# Tuning an antibody against an AlpA family phage regulator

The surface this antibody covers combines a hydrophobic helical patch, built around a tryptophan, with positively charged side chains on nearby loops and strands. It belongs to an AlpA family phage regulatory protein from Alteromonadaceae, and the binder is an Fv, a pair of heavy and light variable domains. Every structure and binding effect here comes from computation, not experiment.

Target sequence: MTDVTILRLPEVLLKSGSKRSTLWQHIKAGLFVPPIKLGGRSSGFIKHEVDAIIAAHAVGMDDKEVKDLVVKLVEKRKESASKLLQELVA

Starting antibody: VH: QVQLQESGPGLVEPSGTLSLTCAVSGGSVSSDYAWTWVRQTPGTGLEWIGEINDRGTPLYNPSLKSRVTISVDKSKNQFSLKLSSVIAADTAAYYCARYDTFLKYFDYWGQGTLVTVSS VL: DIQMTQSPSSLSASVGDRVSITCRASQNDTDNLNWYQQKPGKAPKLLINAADTLQSGVPSRVSGSGSGTDFTLTISSLQSEDFATYYCQQSSEERDTFGQGTKVEIK

Predicted complex (target, then binder):
């Protein structure tokens, strides 16, 4: 299992160059990964997923390509988490 | 469009329990928002009471926590407030509101309902 | 606990005036600072999110600024619909706190 680093919203906004409202619109449109819930009101983002989206913009991916990337990132997130839980709890 | 509407008794006796319900339409209490109660008096202004999220987890104002219960009824698409052991200072207009947990503001509010604590 | 102190508590002004309302947080621990307008008998209405971001439909004469512990709402040229009570609100991971309000009245 690869190490996972959690970023909090202020750092994500700084890295992406986005305002909070813009980031939310992108999440709703499938152009950015959804946050993970950490309990209560707390949320965070998986660093390598954020980095992947930034890289996608850097190479000029269009909206369709970014949406496809987001789907793959979320699928991999679920697969990696399920595998780890199976290994530790099984 | 989401709409919120408070209902419940407008008069509560001292030491009794204030009980309000918020009906949600145009949206779902199971959506990824927090469902919130806020009250208001002319003297103290707006005071956040607490919320319940889409997973059924509450968060309460520490000053009221010992007397507050917020719950959700998914089958009726409603959430509710109970405030026990009420005193005159609990007389207020009570609003329900939807809290956007990402943007961190209240985007939809009910019209408010006055609850008076009086013997 | 974070306390939010608004200044002034009330002001009188005329149409066309520039007014400013300040909000000070007791601690530099605010995740988000919002401004609401409330008219008598109505629920609050969100004007500004994240200190400076205008909500859709809010006229451009309304603006917000500030960071850390000090925040300002400015209306550059008051109109008749701007006479209301204004509240700041901080939001954190643990709670929400409102300022005590500023009533803007017609002179």
């Amino acid at each position: 299992m690869t190490d996972v680093t959690i970023l909090r919203l202020p750092e994500v906004l700084l890295k992406s160059g986005s305002k909070r409202s813009t980031l939310w619109q992108h999440i709703k449109a499938g152009l950015f990964v959804p946050p993970i819930k950490l309990g209560g009101r707390s949320s965070g983002f998986i660093k390598h997923e954020v980095d992947a989206i930034i890289a996608a913009h850097a190479v000029g991916m269009d909206d369709k390509e970014v949406k496809d990337l987001v789907v793959k990132l979320v699928e991999k997130r679920k697969e990696s988490a399920s595998k780890l839980l199976q290994e530790l709890v099984a | 469009q989401v709409q919120l509407q408070e209902s419940g008794p407008g008069l509560v006796e001292p030491s009794g329990t204030l009980s309000l319900t918020c009906a949600v339409s145009g949206g779902s209490v199971s959506s990824d928002y927090a469902w919130t109660w806020v009250r208001q008096t002319p003297g103290t202004g707006l005071e956040w009471i607490g919320e319940i999220n889409d997973r059924g987890t509450p968060l309460y104002n520490p000053s009221l926590k010992s007397r507050v219960t917020i719950s959700v009824d998914k089958s009726k698409n409603q959430f509710s407030l109970k405030l026990s052991s009420v005193i005159a200072a609990d007389t207020a207009a009570y609003y329900c509101a939807r809290y956007d947990t990402f943007l961190k503001y209240f985007d939809y509010w009910g019209q408010g309902t006055l609850v008076t604590v009086s013997s | 606990d974070i306390q939010m102190t608004q200044s002034p508590s009330s002001l009188s002004a005329s149409v066309g005036d520039r007014v400013s309302i300040t909000c000070r947080a007791s601690q530099n621990d605010t995740d988000n600072l919002n401004w609401y307008q409330q008219k008598p008998g109505k629920a609050p209405k969100l004007l500004i999110n994240a200190a400076d971001t205008l909500q859709s439909g809010v006229p451009s004469r309304v603006s917000g600024s500030g960071s850390g512990t000090d925040f300002t709402l400015t209306i550059s040229s008051l109109q008749s619909e701007d006479f209301a009570t204004y509240y700041c609100q901080q939001s954190s991971e643990e709670r929400d706190t409102f300022g005590q309000g500023t009533k803007v009245e017609i002179k």

H: and L: mark the antibody's heavy and light chains, each numbered sequentially. Residues without a prefix belong to the target.

At the outset, CDR-H3 lies across the helical patch, while acidic antibody residues pair with R8, K37 and R41. Each variant is built on, and compared with, the current lead, initially the starting antibody.

## 1. H:D54E/H:F102M/L:S91A/L:E93D

H:D54 in CDR-H2 forms a salt bridge with K37. H:F102 in CDR-H3 nestles against L9, R20, L23, W24, I27 and F45. In CDR-L3, L:S91 grazes R41, and L:E93 has a salt bridge to R8 and a hydrogen bond to S42.

Introduced together, these mutations have essentially no predicted effect on binding, so the lead stays. H:E54 loses the salt bridge, and H:M102 touches a smaller patch of W24, I27 and P35. L:A91 remains marginal, L:D93 keeps the glutamate's partners, and L:A50 now meets R20. Either the lost contacts matter little or the changes offset one another.

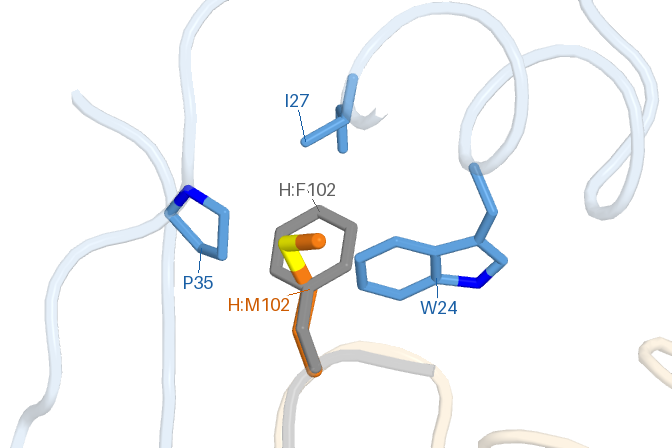
H:F102M near W24, I27 and P35, with the old binder laid onto the new pose, the old side chain gray, the new one orange and target residues blue. Each close-up shows one of several predicted models, with close polar atoms joined by dashes; some don't hold up in repeat predictions, and the text doesn't count them.

## 2. H:E51Q/H:F102L/H:L103I/L:N32G

H:E51 in CDR-H2 pairs with R41. H:F102 covers the helical patch, its neighbor H:L103 leans on R20 and W24, and L:N32 in CDR-L1 rests against R20.

This combination has a neutral influence on modelled binding and is set aside. H:Q51 trades the salt bridge for a hydrogen bond, H:L102 meets W24, I27 and P35, and H:I103 meets W24 and K28. L:G32 hardly reaches R20, while L:T53 gains contact with S21. The patch seems to accept more than one hydrophobic arrangement.

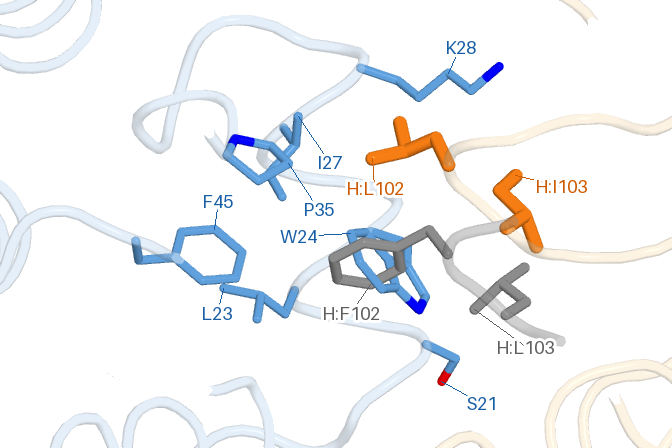
H:F102L/H:L103I with target residues including W24, I27, K28 and P35.

## 3. H:Y99L

H:Y99 in CDR-H3 lies against R41 and hydrogen bonds to it.

The prediction classes this mutation as affinity-neutral, and tyrosine stays. Leucine cannot make the hydrogen bond and only brushes R41. However, H:E51 now packs against that arginine and L:D31 forms a salt bridge with R20, which may compensate.

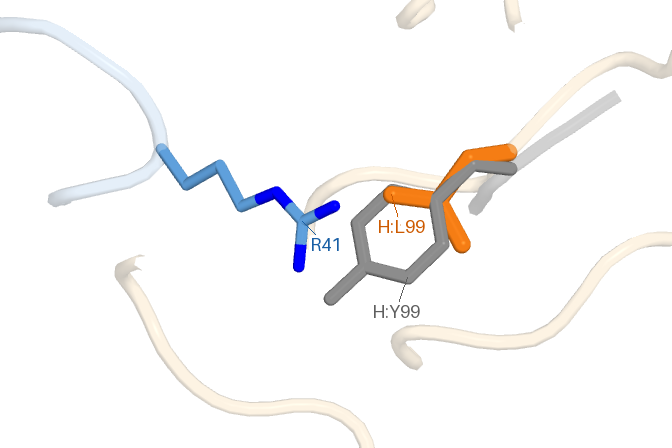
H:Y99L beside R41.

## 4. L:E93D/L:R95Q

L:E93 bridges to R8 and hydrogen bonds to S42. L:R95, also in CDR-L3, holds R41 through its backbone.

The model flags this pair as probably making no difference to affinity, and the lead is unchanged. The shorter L:D93 keeps both polar links, though it loses its packing against S42. L:Q95 preserves the backbone bond, which needs no particular side chain.

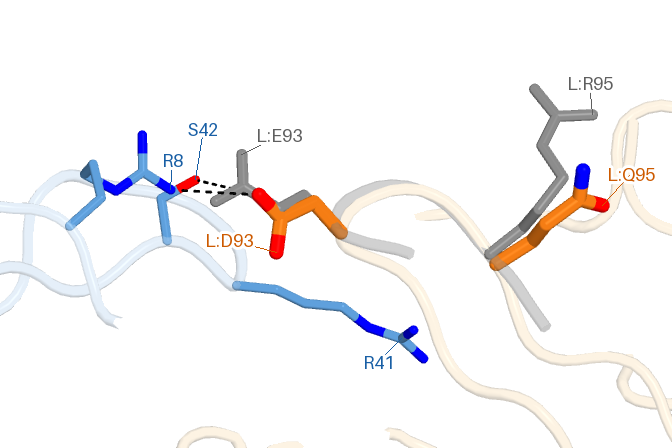
L:E93D/L:R95Q with R8, R41 and S42.

## 5. L:T30Y/L:S92N

L:T30 in CDR-L1 has no consistent partner on the target. L:S92 in CDR-L3 makes a backbone hydrogen bond to R41.

Predicted engagement of the target holds steady, so neither mutation is adopted. L:Y30 also finds no stable contact, and L:N92 keeps the backbone bond. L:N32 gains a hydrogen bond to R20, apparently to little effect.

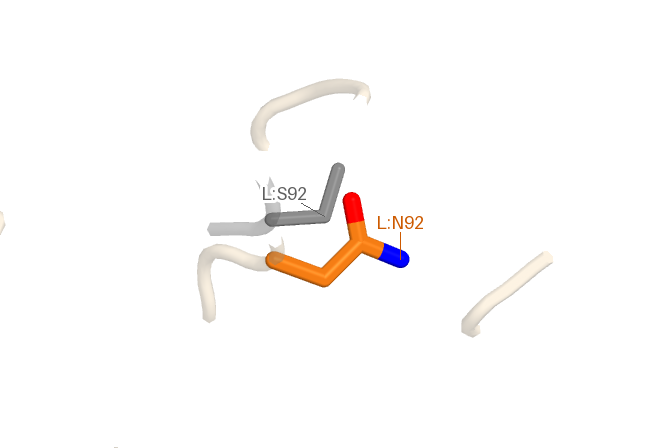
L:S92N, with no target residue close enough to be drawn.

## 6. H:F102Y

Let's talk about adding a hydroxyl to H:F102, whose ring spans the helical patch and whose backbone bonds to R20.

It leaves computed binding about where it was, and phenylalanine remains. H:Y102 contacts W24 and P35, with a backbone hydrogen bond to W24. All four residues tried here touch W24, suggesting that covering it matters more than the exact shape of the side chain.

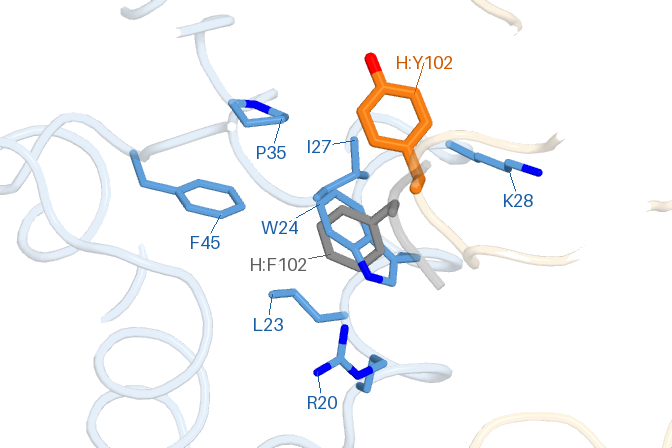
H:F102Y among target residues including R20, W24, I27 and P35.

## 7. H:Y99R/L:D96N

Both original residues hold R41, H:Y99 by packing and a hydrogen bond, and L:D96 in CDR-L3 by a salt bridge.

Together, the mutations impair predicted binding and are dropped. The model cannot place this variant reliably, so there are no new contacts to read. Adding a positive charge while removing a negative one beside R41 may be too much, but the two effects cannot be separated.

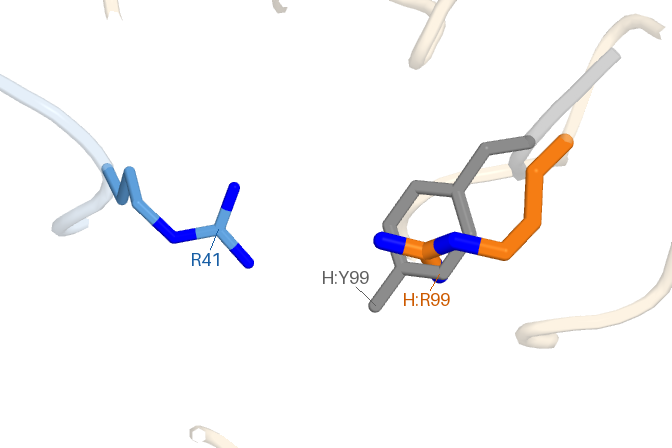
H:Y99R and the target's R41.

## 8. H:Y99R/H:D100H/L:E93D/L:R95Q

H:Y99 and the backbone of L:R95 hold R41, and L:E93 links to R8 and S42. H:D100 in CDR-H3 only skims W24.

This set strongly favors binding in the model and becomes the current lead. H:H100 packs against W24 and hydrogen bonds to it. H:R99 lies against R41 despite their like charges, this time with L:D96 still present. L:D93 and L:Q95 keep their predecessors' contacts, and L:D31 gains a salt bridge to R20.

A histidine ring plausibly suits tryptophan better than a carboxylate does, and the light-chain pair alone was neutral in variant 4. Still, no variant isolates H:D100H, so the credit belongs to the set.

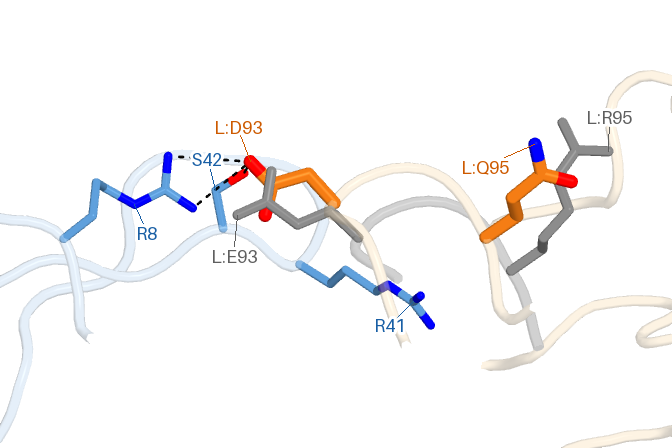
L:E93D/L:R95Q alongside R8, R41 and S42.

## 9. L:T30Y

In the current lead, L:T30 rests against P10 on a target helix.

The mutation is classed as affinity-enhancing in the prediction and joins the lead. L:Y30 also meets P10, and its broad ring probably covers the proline better. In variant 5, this position had no steady target contact, so the benefit may depend on a pose that brings CDR-L1 within reach.

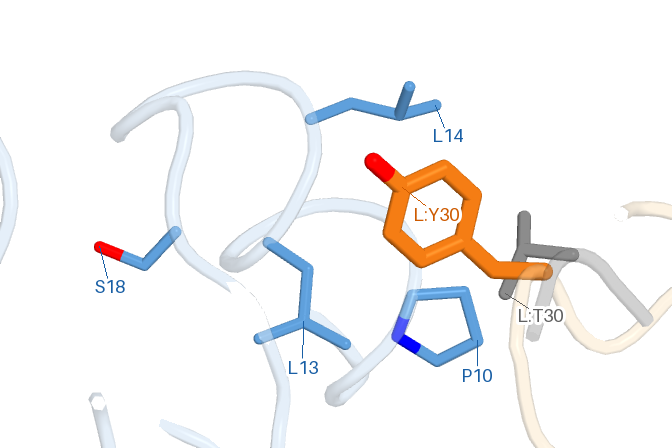
L:T30Y near P10, L13, L14 and S18.

## 10. L:D29N

L:D29 in CDR-L1 makes no lasting contact with the target.

The model flags a likely loss of affinity, so aspartate stays. L:N29 just grazes R20. L:Y30 gains a backbone hydrogen bond to R20 and L:T53 a hydrogen bond to S21, but H:F102 loses its packing with R20, and H:E51 and H:R99 lose theirs with R41. The negative charge may help orient the antibody on this basic surface from a distance.

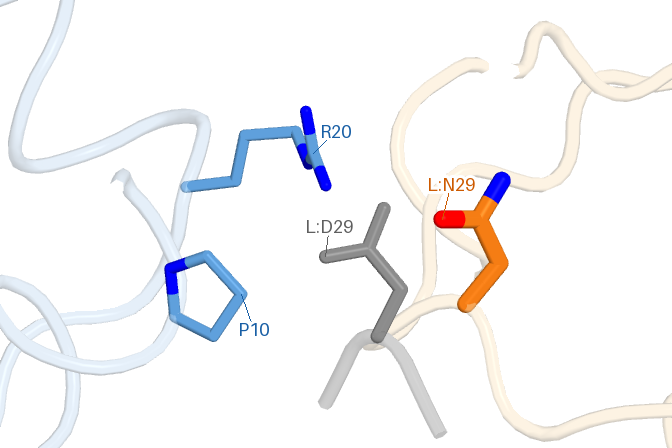
L:D29N with P10 and R20.

## 11. H:R99E

H:R99 lies against R41, placing two positive charges together.

Modelled engagement is essentially unchanged by the charge reversal, and arginine stays. H:E99 forms a salt bridge with R41, but H:E51 no longer packs against R41, nor H:F102 against R20. The positive H:K104 also ends up near R41 instead of R20. These shifts may cancel the new attraction, and position 99 appears fairly permissive.

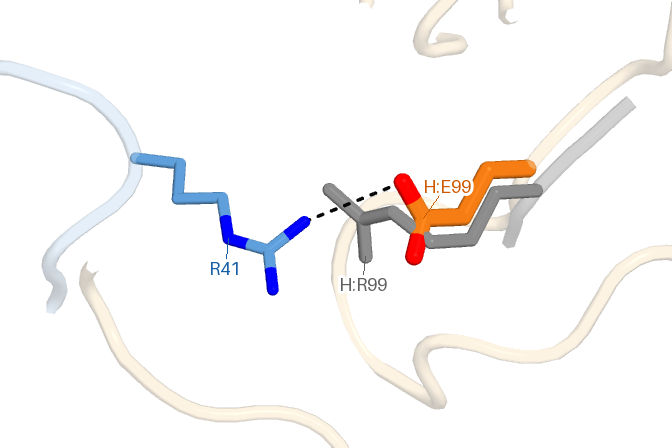
H:R99E next to R41.

## 12. L:D31E

Consider lengthening L:D31, the CDR-L1 aspartate that forms a salt bridge with R20.

This hurts predicted binding and is not kept. L:E31 makes only glancing contact with R20, and H:E51 loses its packing against R41. The charge is the same, so the extra methylene probably puts the carboxylate out of position.

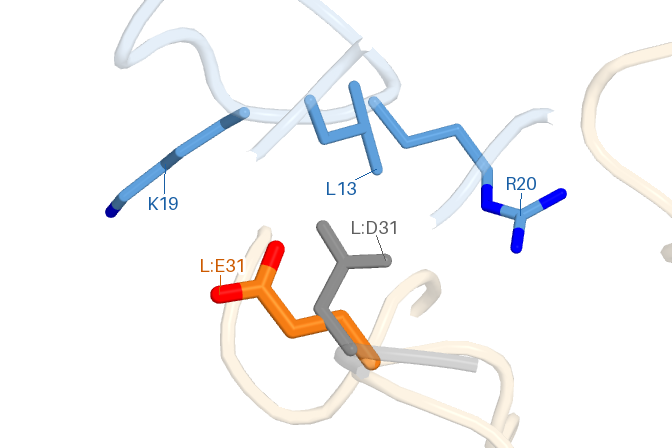
L:D31E near L13, K19 and R20.

## 13. H:L103I

H:L103 sits against R20 and W24.

Introduced alone, isoleucine weakens computed binding, so leucine remains. H:I103 touches the same two residues, and although H:E51 loses packing against R41, the contacts offer no clear explanation. Branching closer to the backbone may fit this lead poorly. In the neutral variant 2, the same mutation had different neighbors and touched W24 and K28.

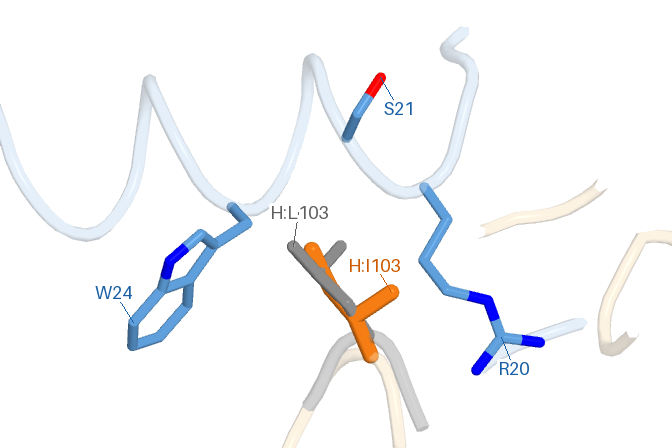
H:L103I with R20, S21 and W24.

## 14. H:F102's neighbor across R20, L:D31L

L:D31 pairs with R20, and this mutation replaces its carboxylate with a hydrophobic group of similar shape.

The change disfavors binding in the model and is discarded. L:L31 scarcely reaches R20, and a new contact between H:F102 and P35 does not appear to compensate. Together with variant 12, this suggests that the position needs both aspartate's charge and its short reach.

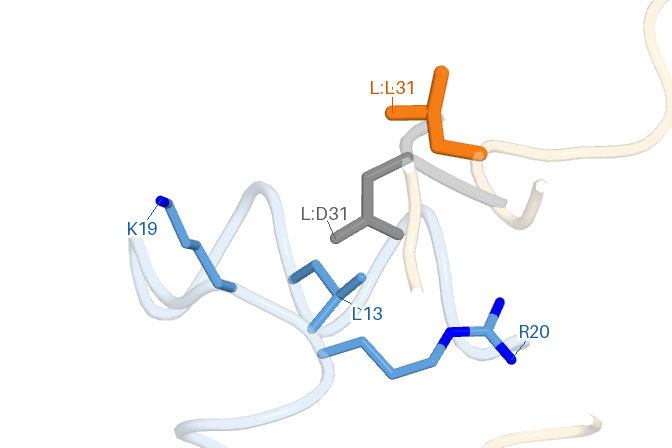
L:D31L near L13, K19 and R20.

## 15. H:Y105S/L:S92N

H:Y105 in CDR-H3 has no regular contact with the target, while L:S92 bonds to R41 through its backbone.

The pair is predicted to enhance affinity and is carried forward. H:S105 remains without a target partner, and L:N92 keeps the backbone bond. H:R55 no longer sits close to the similarly charged K37, which may ease repulsion. The mutated residues' own contacts do not explain the gain, and neither mutation was tried alone.

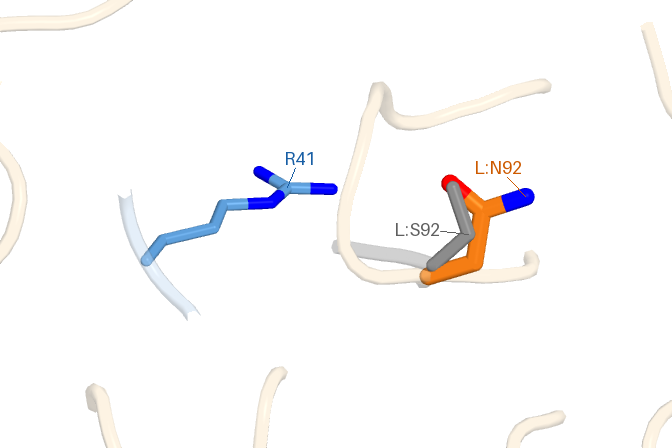
L:S92N beside R41.

## The best design

Variant 15 is the best overall, carrying H:Y99R/H:D100H/H:Y105S/L:T30Y/L:S92N/L:E93D/L:R95Q. Its predicted binding is far better than the starting antibody's, and its interface is modelled with confidence.

Final antibody: VH: QVQLQESGPGLVEPSGTLSLTCAVSGGSVSSDYAWTWVRQTPGTGLEWIGEINDRGTPLYNPSLKSRVTISVDKSKNQFSLKLSSVIAADTAAYYCARRHTFLKSFDYWGQGTLVTVSS VL: DIQMTQSPSSLSASVGDRVSITCRASQNDYDNLNWYQQKPGKAPKLLINAADTLQSGVPSRVSGSGSGTDFTLTISSLQSEDFATYYCQQSNDEQDTFGQGTKVEIK

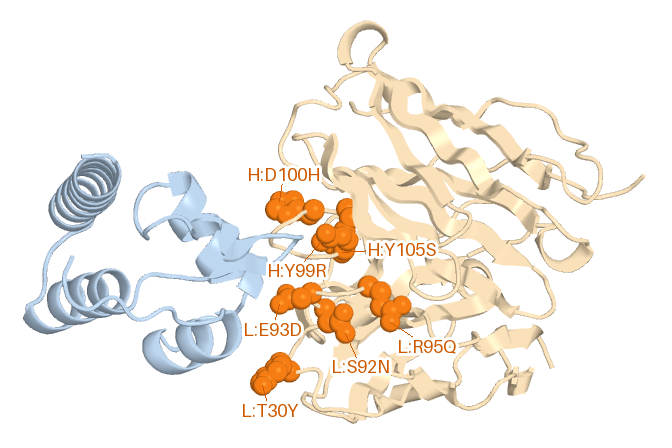
The whole final complex, with the target pale blue, the binder pale orange and side chains that differ from the start as orange spheres.

## What this target wants

The predictions favor rings and hydrophobic side chains over the helices. H:H100, H:F102 and H:L103 surround W24, and L:Y30 covers P10. Position H:102 tolerated several bulky residues in the starting background, whereas H:103 prefers leucine to isoleucine in the improved one.

Around that patch, the favored design meets positive charges with acids: L:D31 with R20, L:D93 with R8, L:D52 with K19, H:D32 with K37, and H:E51 and L:D96 with R41. The backbone at L:92 and L:95 also holds R41, leaving some freedom in those side chains. Not every possible salt bridge pays, since glutamate at H:99 does no better than arginine.

The predictions argue against lengthening L:D31 or making it hydrophobic, neutralizing L:D29, and removing the charge of L:D96 while placing arginine at H:99.